# Editing a nanobody against a PadR domain protein

The target is a transcription regulator PadR N-terminal domain-containing protein from Verrucomicrobiota.

Target sequence: MKVPSPTEFDLLSALGMREVSGRDLAKRYEEETGKSMSYGTLYTAMRRLKDGGWVTARDDEDGDRRVRYFKLSGAGATALPKLIKLQSDFALGEVVV

Starting nanobody, numbered sequentially like the target: QVQLVESGGGLVQAGGSLRLSCAASGIIFRLYAMAWYRQDPGKQRALVARISSYGVTTYDDSVKGRFTISRDNAKNTVHLQMNSLKPEDTAVYYCNAALAYITEGYWGQGTQVTVSS

A model of the two together, with the target as the first chain:
Amino acid sequence: MKVPSPTEFDLLSALGMREVSGRDLAKRYEEETGKSMSYGTLYTAMRRLKDGGWVTARDDEDGDRRVRYFKLSGAGATALPKLIKLQSDFALGEVVV
Amino acid sequence: QVQLVESGGGLVQAGGSLRLSCAASGIIFRLYAMAWYRQDPGKQRALVARISSYGVTTYDDSVKGRFTISRDNAKNTVHLQMNSLKPEDTAVYYCNAALAYITEGYWGQGTQVTVSS
Repeated sequence: MKVPSPTEFDLLSALGMREVSGRDLAKRYEEETGKSMSYGTLYTAMRRLKDGGWVTARDDEDGDRRVRYFKLSGAGATALPKLIKLQSDFALGEVVV
Repeated sequence: QVQLVESGGGLVQAGGSLRLSCAASGIIFRLYAMAWYRQDPGKQRALVARISSYGVTTYDDSVKGRFTISRDNAKNTVHLQMNSLKPEDTAVYYCNAALAYITEGYWGQGTQVTVSS
């Protein structure tokens, strides 16, 4: 899996372990970071995360066809806690990379 | 080992103030959202105030304008300044550290706040 950028990491953190709509994800991102997030920027970043193996997406087939939902992939749900653990070990130890 | 150690609770008269502190160790503090929850006997813990890793604050409506949450990333501490205290604010207050929506995170052991009439 590709290492997420700082923005992509913030989106993964706002996504969490449940399925979330693009609208709610953007709202969570703004509430967590205080930064604005356009839907265009959101969907571009989420496409990169999907291509990088972090997330899956689905569309709502029973309602508005423009509603897209996201969740961590199985690999993403396994890798995200490990990535956070690695950053903790790096910050707590004297590891120069 | 992650530790969250609360301090600053106690007995105070209505209208008074307390400052709760929580010292964190064993985490990359700047990555965690920090929060204060309260627990009344026989009830679930309820959010009082939260501060994101970016410093964005959220408050329960009952404490807005009276309580202020703040964080010091250099000292790995979070604080709750509790002003204009009311008897209704009497509870055990818990410090929480969590990675936004990823985990429920870590909890302190709690500190008692008692507000007398």

All structures and effects described here are a model's predictions, plausible but not checked by experiment.

## 1. I28L and V56Y

In the starting design, our baseline, CDR1 residue I28 rests against target Q87, S88 and A91, while V56 in CDR2 grazes target E31 through G34. Per the model, I28L with V56Y probably impairs recognition severely. The mutant cannot be placed reliably, so contacts offer no explanation, and the baseline stays.

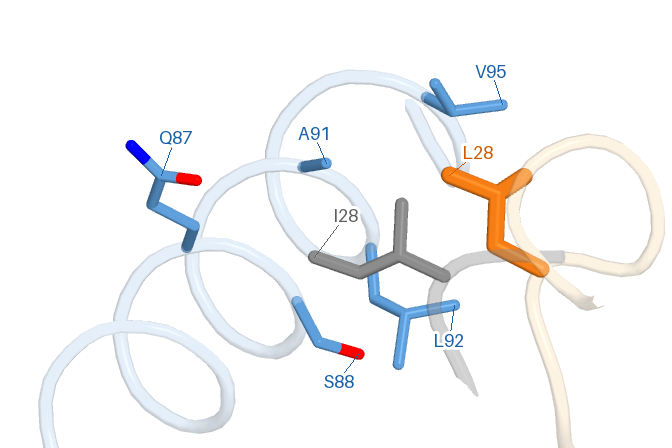
I28L beside target Q87, S88 and A91, with the old side chain gray, the new one orange and target residues blue. Dashes in these pictures mark polar contacts in a single prediction; the text goes by what most predictions agree on, which may be fewer bonds.

## 2. Y54W and I102T

Binder Y54 hydrogen-bonds to target D10 and lies against E32, T33 and K35. In CDR3, I102 touches target S13 and L80. Predicted binding strength for this mutant seems far lower than for the baseline. Its position is uncertain, and both edits are dropped. Losing the tyrosine hydroxyl or the isoleucine's nonpolar surface could be responsible.

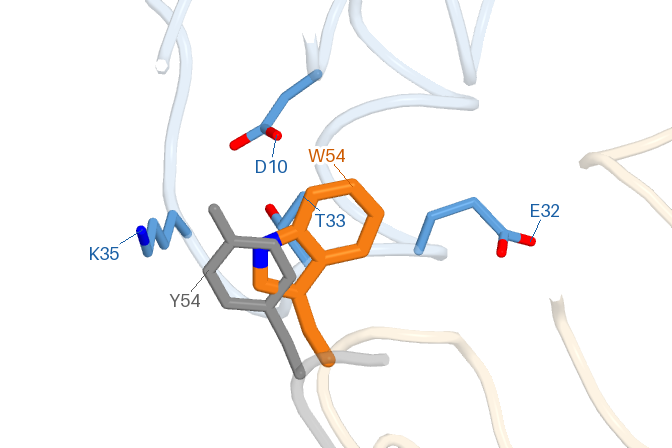
Y54W with target D10, E32, T33 and K35.

## 3. L31I and I102Y

Binder L31 only brushes target Q87, and I102 meets target S13 and L80. With L31I and I102Y, predicted affinity improves, and this mutant becomes the baseline.

Binder I31 reaches target F9 and I84. Y102 keeps the old contacts, adds target G16, M17 and L72, and hydrogen-bonds to the L12 backbone. The binder's I28 backbone also bonds to target S88. Both edits plausibly cover more nonpolar surface, though their shares cannot be separated.

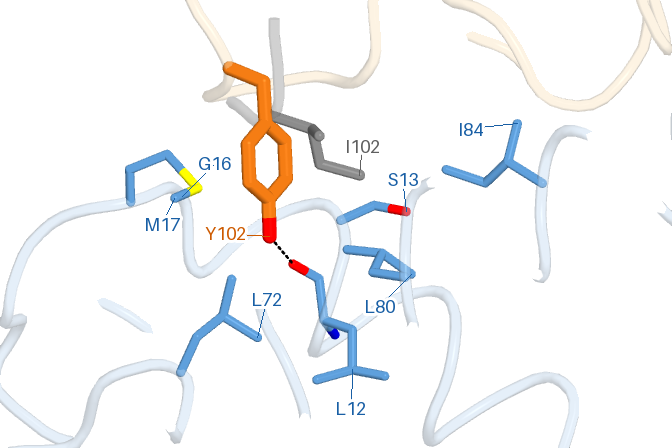
I102Y with target L12, S13, G16, M17, L72 and L80.

## 4. L99F and A100G

In CDR3, L99 touches target I84, and A100 sits against target S13 and E32. Per the model, L99F with A100G probably enhances recognition, so both edits carry forward.

Binder F99 spans target F9, S13, L80 and I84, while G100 makes only faint contact. The ring seems to suit this largely hydrophobic patch, and glycine may help the loop settle. Binder I28 gains target L92 but loses its backbone bond, V56 gains target E31, and Y102 lies closer against target L12.

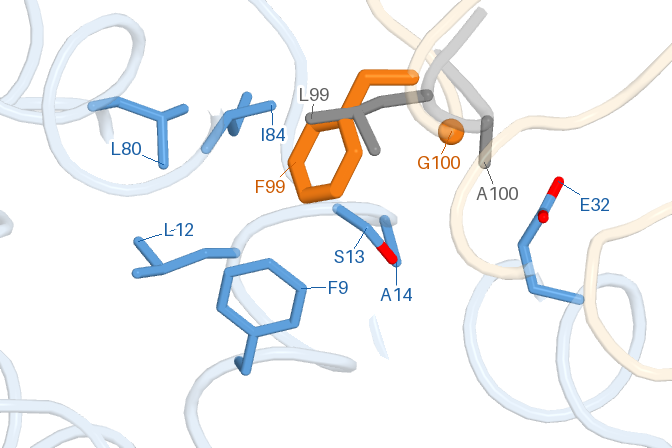
L99F and A100G with target F9, S13, E32, L80 and I84.

## 5. S52K and Y101I

Binder S52 hydrogen-bonds to the backbone of target E32. Binder Y101 shares a backbone hydrogen bond with target S13, bonds to E31, and touches A14, R28 and E32. Modelled binding strength seems far lower than for the baseline, which stands. No dependable arrangement emerges. Lysine may be too long to replace serine, and isoleucine has no hydroxyl to offer.

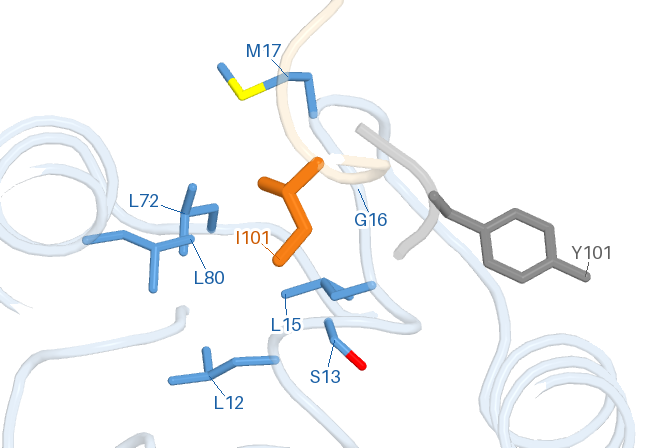
Y101I laid onto the earlier pose, with target S13, G16 and M17.

## 6. R50T and G100P

Binder R50 forms a salt bridge with target E32, and G100 skims target S13 and E32. After R50T and G100P, expected affinity worsens sharply, and neither is kept. The model finds no settled placement. Threonine cannot make the salt bridge, and proline may force an unsuitable bend on CDR3.

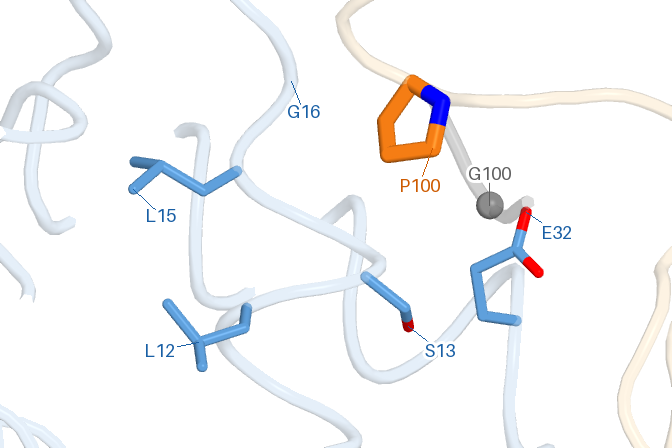
G100P laid onto the earlier pose, with target S13 and E32.

## 7. S52E and F99E

Binder S52 holds the target's E32 backbone, and F99 covers target F9, S13, L80 and I84. Per the model, these glutamates probably impair recognition greatly, so the baseline remains. The complex is poorly defined. In the old arrangement, one charge would approach an acidic target residue and the other would face nonpolar side chains, both likely costly.

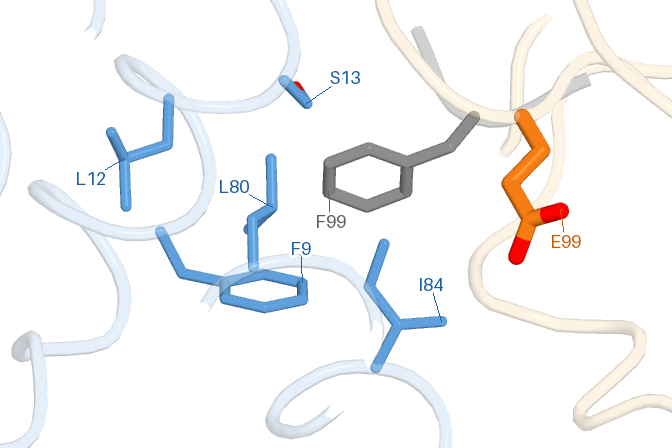
F99E laid onto the earlier pose, with target F9, L80 and I84.

## 8. F99D and Y101F

Binder F99 lies on the hydrophobic patch, and Y101 hydrogen-bonds to target S13 and E31. Computed binding strength seems much lower than for the baseline, and the mutant is discarded. Its placement is unreliable. Burying aspartate near target L80 and I84 is a plausible cause, though Y101F also removes a hydroxyl.

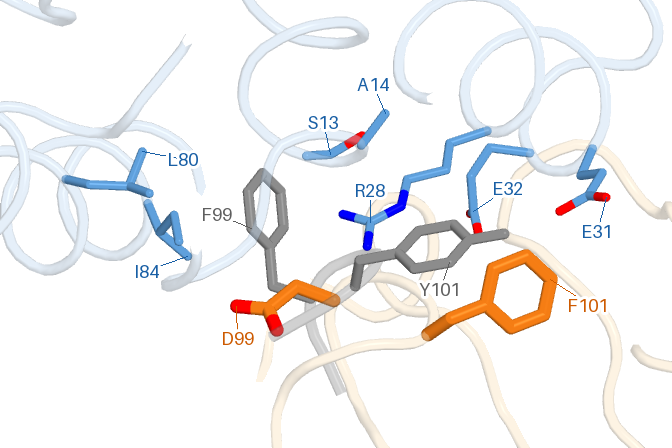
Y101F and F99D laid onto the earlier pose, with target S13, E31, L80 and I84.

## 9. I28D and T103E

Binder I28 touches target S88 and L92, while T103 has no lasting target contact. With I28D and T103E, predicted affinity improves, giving a new baseline.

Binder D28 keeps target S88 but gives up L92, and E103 forms a salt bridge with target R18. The new charge pair is a plausible source of the gain, although neither edit is tested alone.

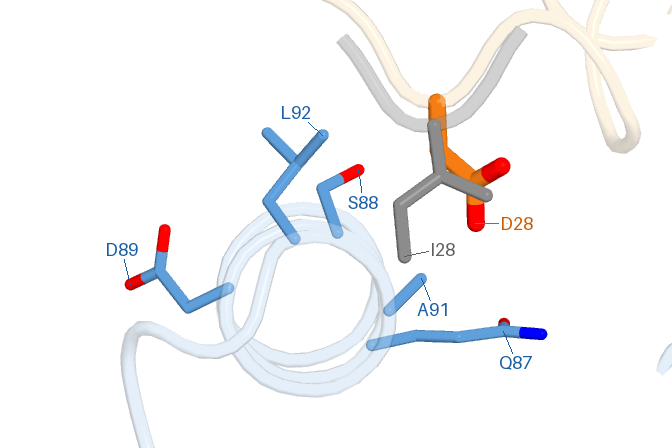
I28D with target S88, A91 and L92.

## 10. Y32L and S52K

Binder Y32 has only glancing contact with target I84, and S52 bonds to the target's E32 backbone. Per the model, this pair probably impairs recognition severely, and it is dropped. The mutant has no trustworthy placement. S52K has now appeared in two such mutants, suggesting that a nearby target acid is not enough to make lysine fit.

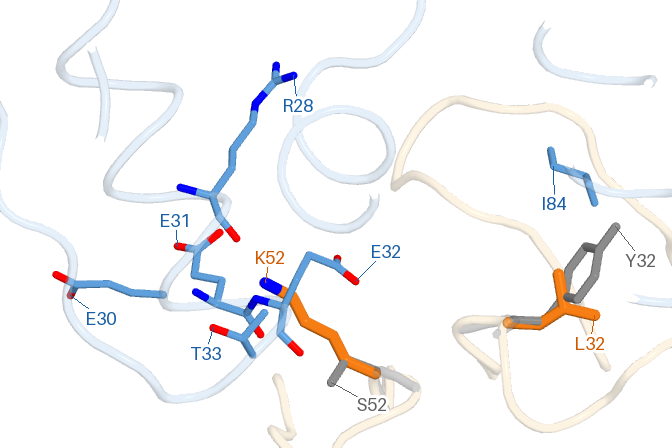
S52K and Y32L laid onto the earlier pose, with target E31, E32 and I84.

## 11. V56F and Y101E

Binder V56 touches target E31, and Y101 lies among target S13, A14, R28, E31 and E32. Predicted binding strength seems far below that of the baseline, which holds. With no reliable complex, the cause is open: the new glutamate may repel the target's E31 and E32, or phenylalanine may crowd the CDR2 edge.

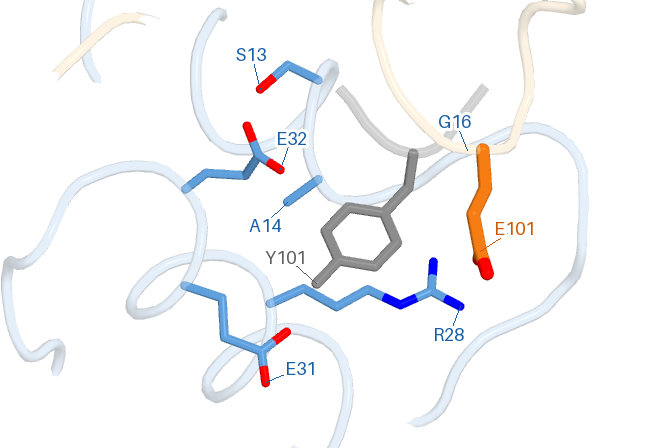
Y101E laid onto the earlier pose, with target R28, E31 and E32.

## 12. I31S, S52H and V56H

Binder I31 contacts target F9, S52 bonds to the target's E32 backbone, and V56 meets target E31. Expected affinity worsens greatly, and all three edits are rejected. The model cannot position the mutant with confidence. Serine offers less nonpolar surface to target F9, and the histidines may be too bulky.

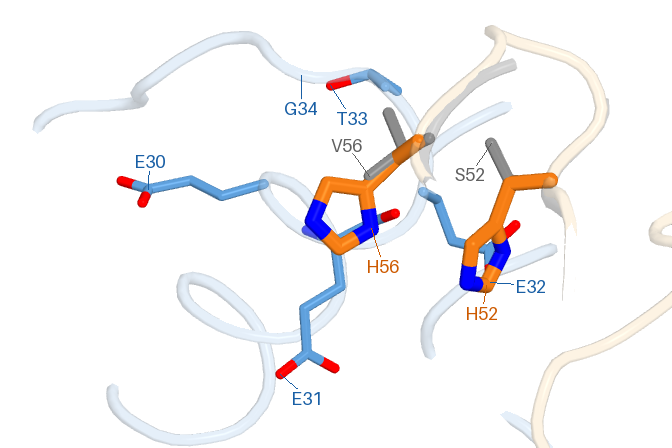
V56H and S52H laid onto the earlier pose, with target E31, E32 and T33.

## 13. F99L and Y102F

Binder F99 covers target F9, S13, L80 and I84. Y102 bonds to the target's L12 backbone and touches L12, S13, G16, M17, L72 and L80. Per the model, F99L with Y102F probably impairs recognition substantially, so the baseline stays.

Binder L99 retains only target I84. F102 loses target L12, S13 and L72 while picking up I84, and D28 gains a hydrogen bond to target S88. Thinner coverage of the hydrophobic patch likely explains the decline.

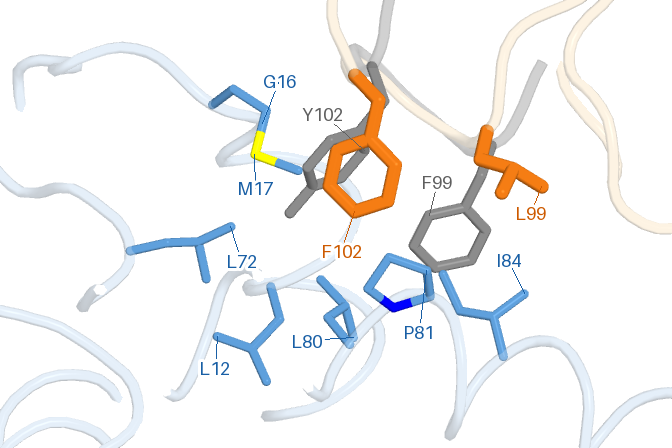
Y102F and F99L with target L12, M17, L72, L80 and I84.

## 14. R50S and G100T

Binder R50 pairs with target E32, and G100 lightly touches target S13 and E32. Modelled binding strength seems far lower than for the baseline, and neither edit survives. Placement is uncertain. Once more the salt bridge is removed alongside a change to the glycine, so either could be the cause.

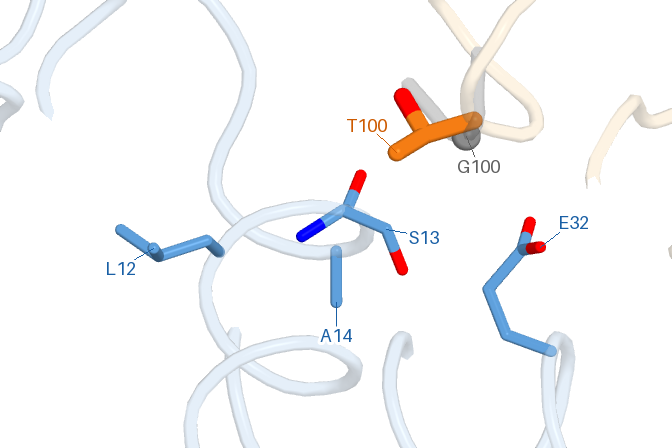
G100T laid onto the earlier pose, with target S13, A14 and E32.

## 15. Y101T, Y102F and E104D

Binder Y101 bonds to target S13 and E31 and touches A14, R28 and E32. Y102 bonds to the target's L12 backbone, while E104 has no stable contact. With these three edits, predicted affinity improves, and the mutant becomes the baseline.

Binder T101 gives up target R28 and E31 but keeps the backbone pairing with S13 and adds hydrogen bonds to the S13 and A14 backbones. Its short, hydroxyl-bearing side chain may anchor the loop more snugly. F102 keeps all its predecessor's partners except target L12, and D104 stays free. Binder D28 gains target A91, and Y54 gains target K35. Since F102 is tolerated here, F99L looks the likelier problem in mutant 13.

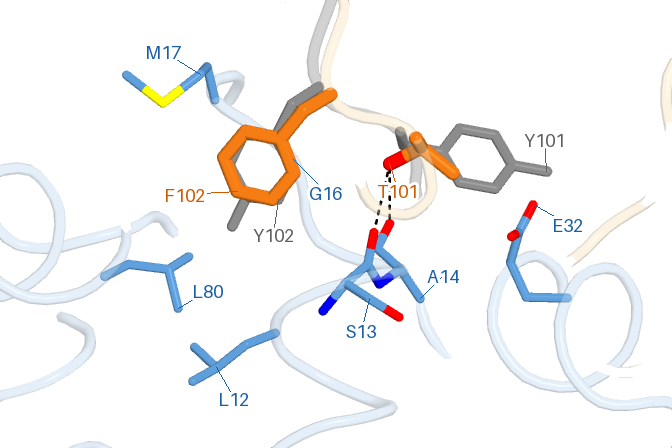
Y102F and Y101T with target S13, A14, M17, E32 and L80.

## 16. V56R and T101Y

Binder V56 grazes target E31 through G34, and T101 bonds to the target's S13 and A14 backbones. Per the model, V56R with T101Y probably impairs recognition markedly, and both are dropped.

Binder R56 touches target T33 without forming a salt bridge. Y101 contacts target S13 and E32, but the hydrogen bonds are gone. Binder Y54 also loses target E32, and F99 loses target L80, suggesting a wider loosening of the fit.

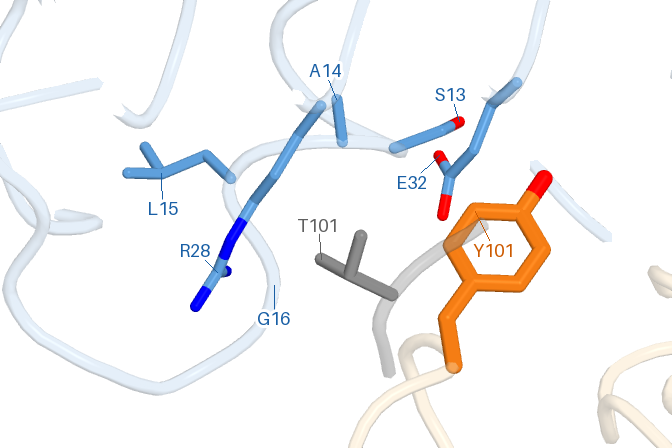
T101Y with target S13, A14, R28 and E32.

## 17. R50N and S52Y

Binder R50 and S52 both grip target E32, through its charge and its backbone respectively. Predicted binding strength seems much lower than for the baseline, which is retained. No convincing complex forms in the model. Asparagine lacks the charge and tyrosine is far larger than serine, so both holds are probably lost.

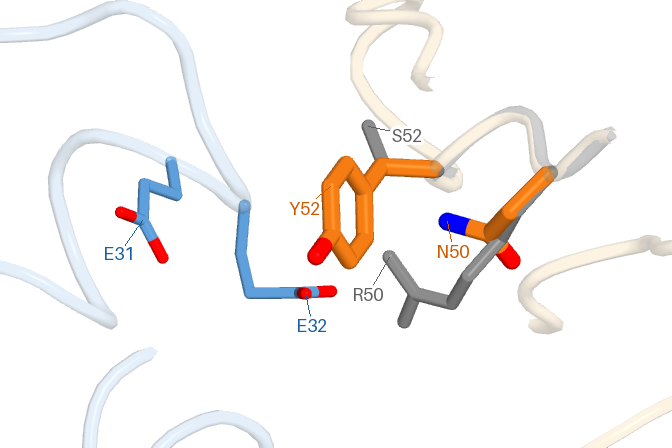
S52Y and R50N laid onto the earlier pose, with target E31 and E32.

## 18. I31V and F102Y

Binder I31 touches target F9 and Q87, and F102 contacts target S13, G16, M17, L72 and L80. With I31V and F102Y, expected affinity worsens sharply, leaving the baseline in place.

Binder V31 merely brushes target I84, and Y102 keeps only target G16 and M17. Binder D28 loses target A91, Y54 loses target K35, and T101 loses a bond to the target's S13 backbone, while V56 gains target T33. Tyrosine served earlier baselines well, so the shorter valine or the changed CDR3 neighbors may be responsible.

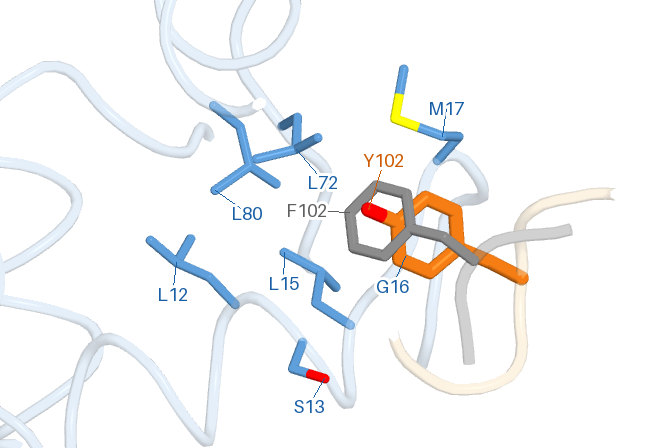
F102Y with target S13, G16, M17, L72 and L80.

## The resulting design

Mutant 15 is the best overall, with a confidently modelled interface and predicted binding far better than the start. It carries I28D, L31I, L99F, A100G, Y101T, I102F, T103E and E104D.

Final sequence: QVQLVESGGGLVQAGGSLRLSCAASGIDFRIYAMAWYRQDPGKQRALVARISSYGVTTYDDSVKGRFTISRDNAKNTVHLQMNSLKPEDTAVYYCNAAFGTFEDGYWGQGTQVTVSS

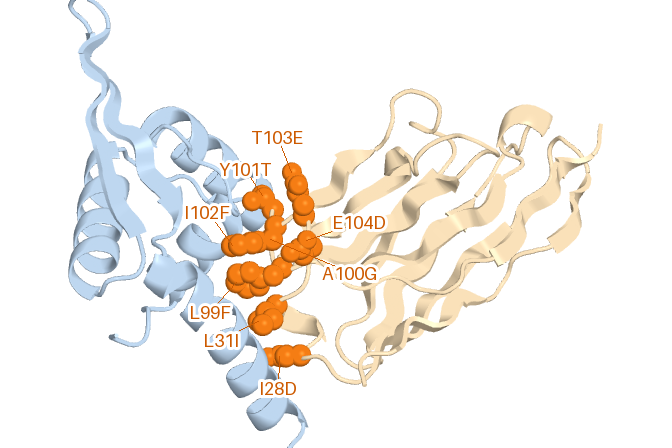
The whole final complex, with the target pale blue, the binder pale orange and side chains that differ from the start as orange spheres.

## What the predictions favor

Because edits always come in groups, these preferences are inferences. The predictions favor broad nonpolar coverage of target F9, M17, L72, L80 and I84, supplied by binder I31, F99 and an aromatic residue at 102. Whether that ring is better as phenylalanine or tyrosine seems to depend on the surrounding edits.

Polar anchors complete the interface. Binder T101 bonds to the target's S13 and A14 backbones, R50 and S52 hold target E32, Y54 bonds to target D10, and E103 pairs with target R18. Binder D28 rests on target S88 and A91, with its backbone bonded to S88.

On the binder, the predictions argue against acids at 99 or 101, shrinking I31 or F99, removing the charge at 50, enlarging S52 or V56, and placing proline or threonine at 100.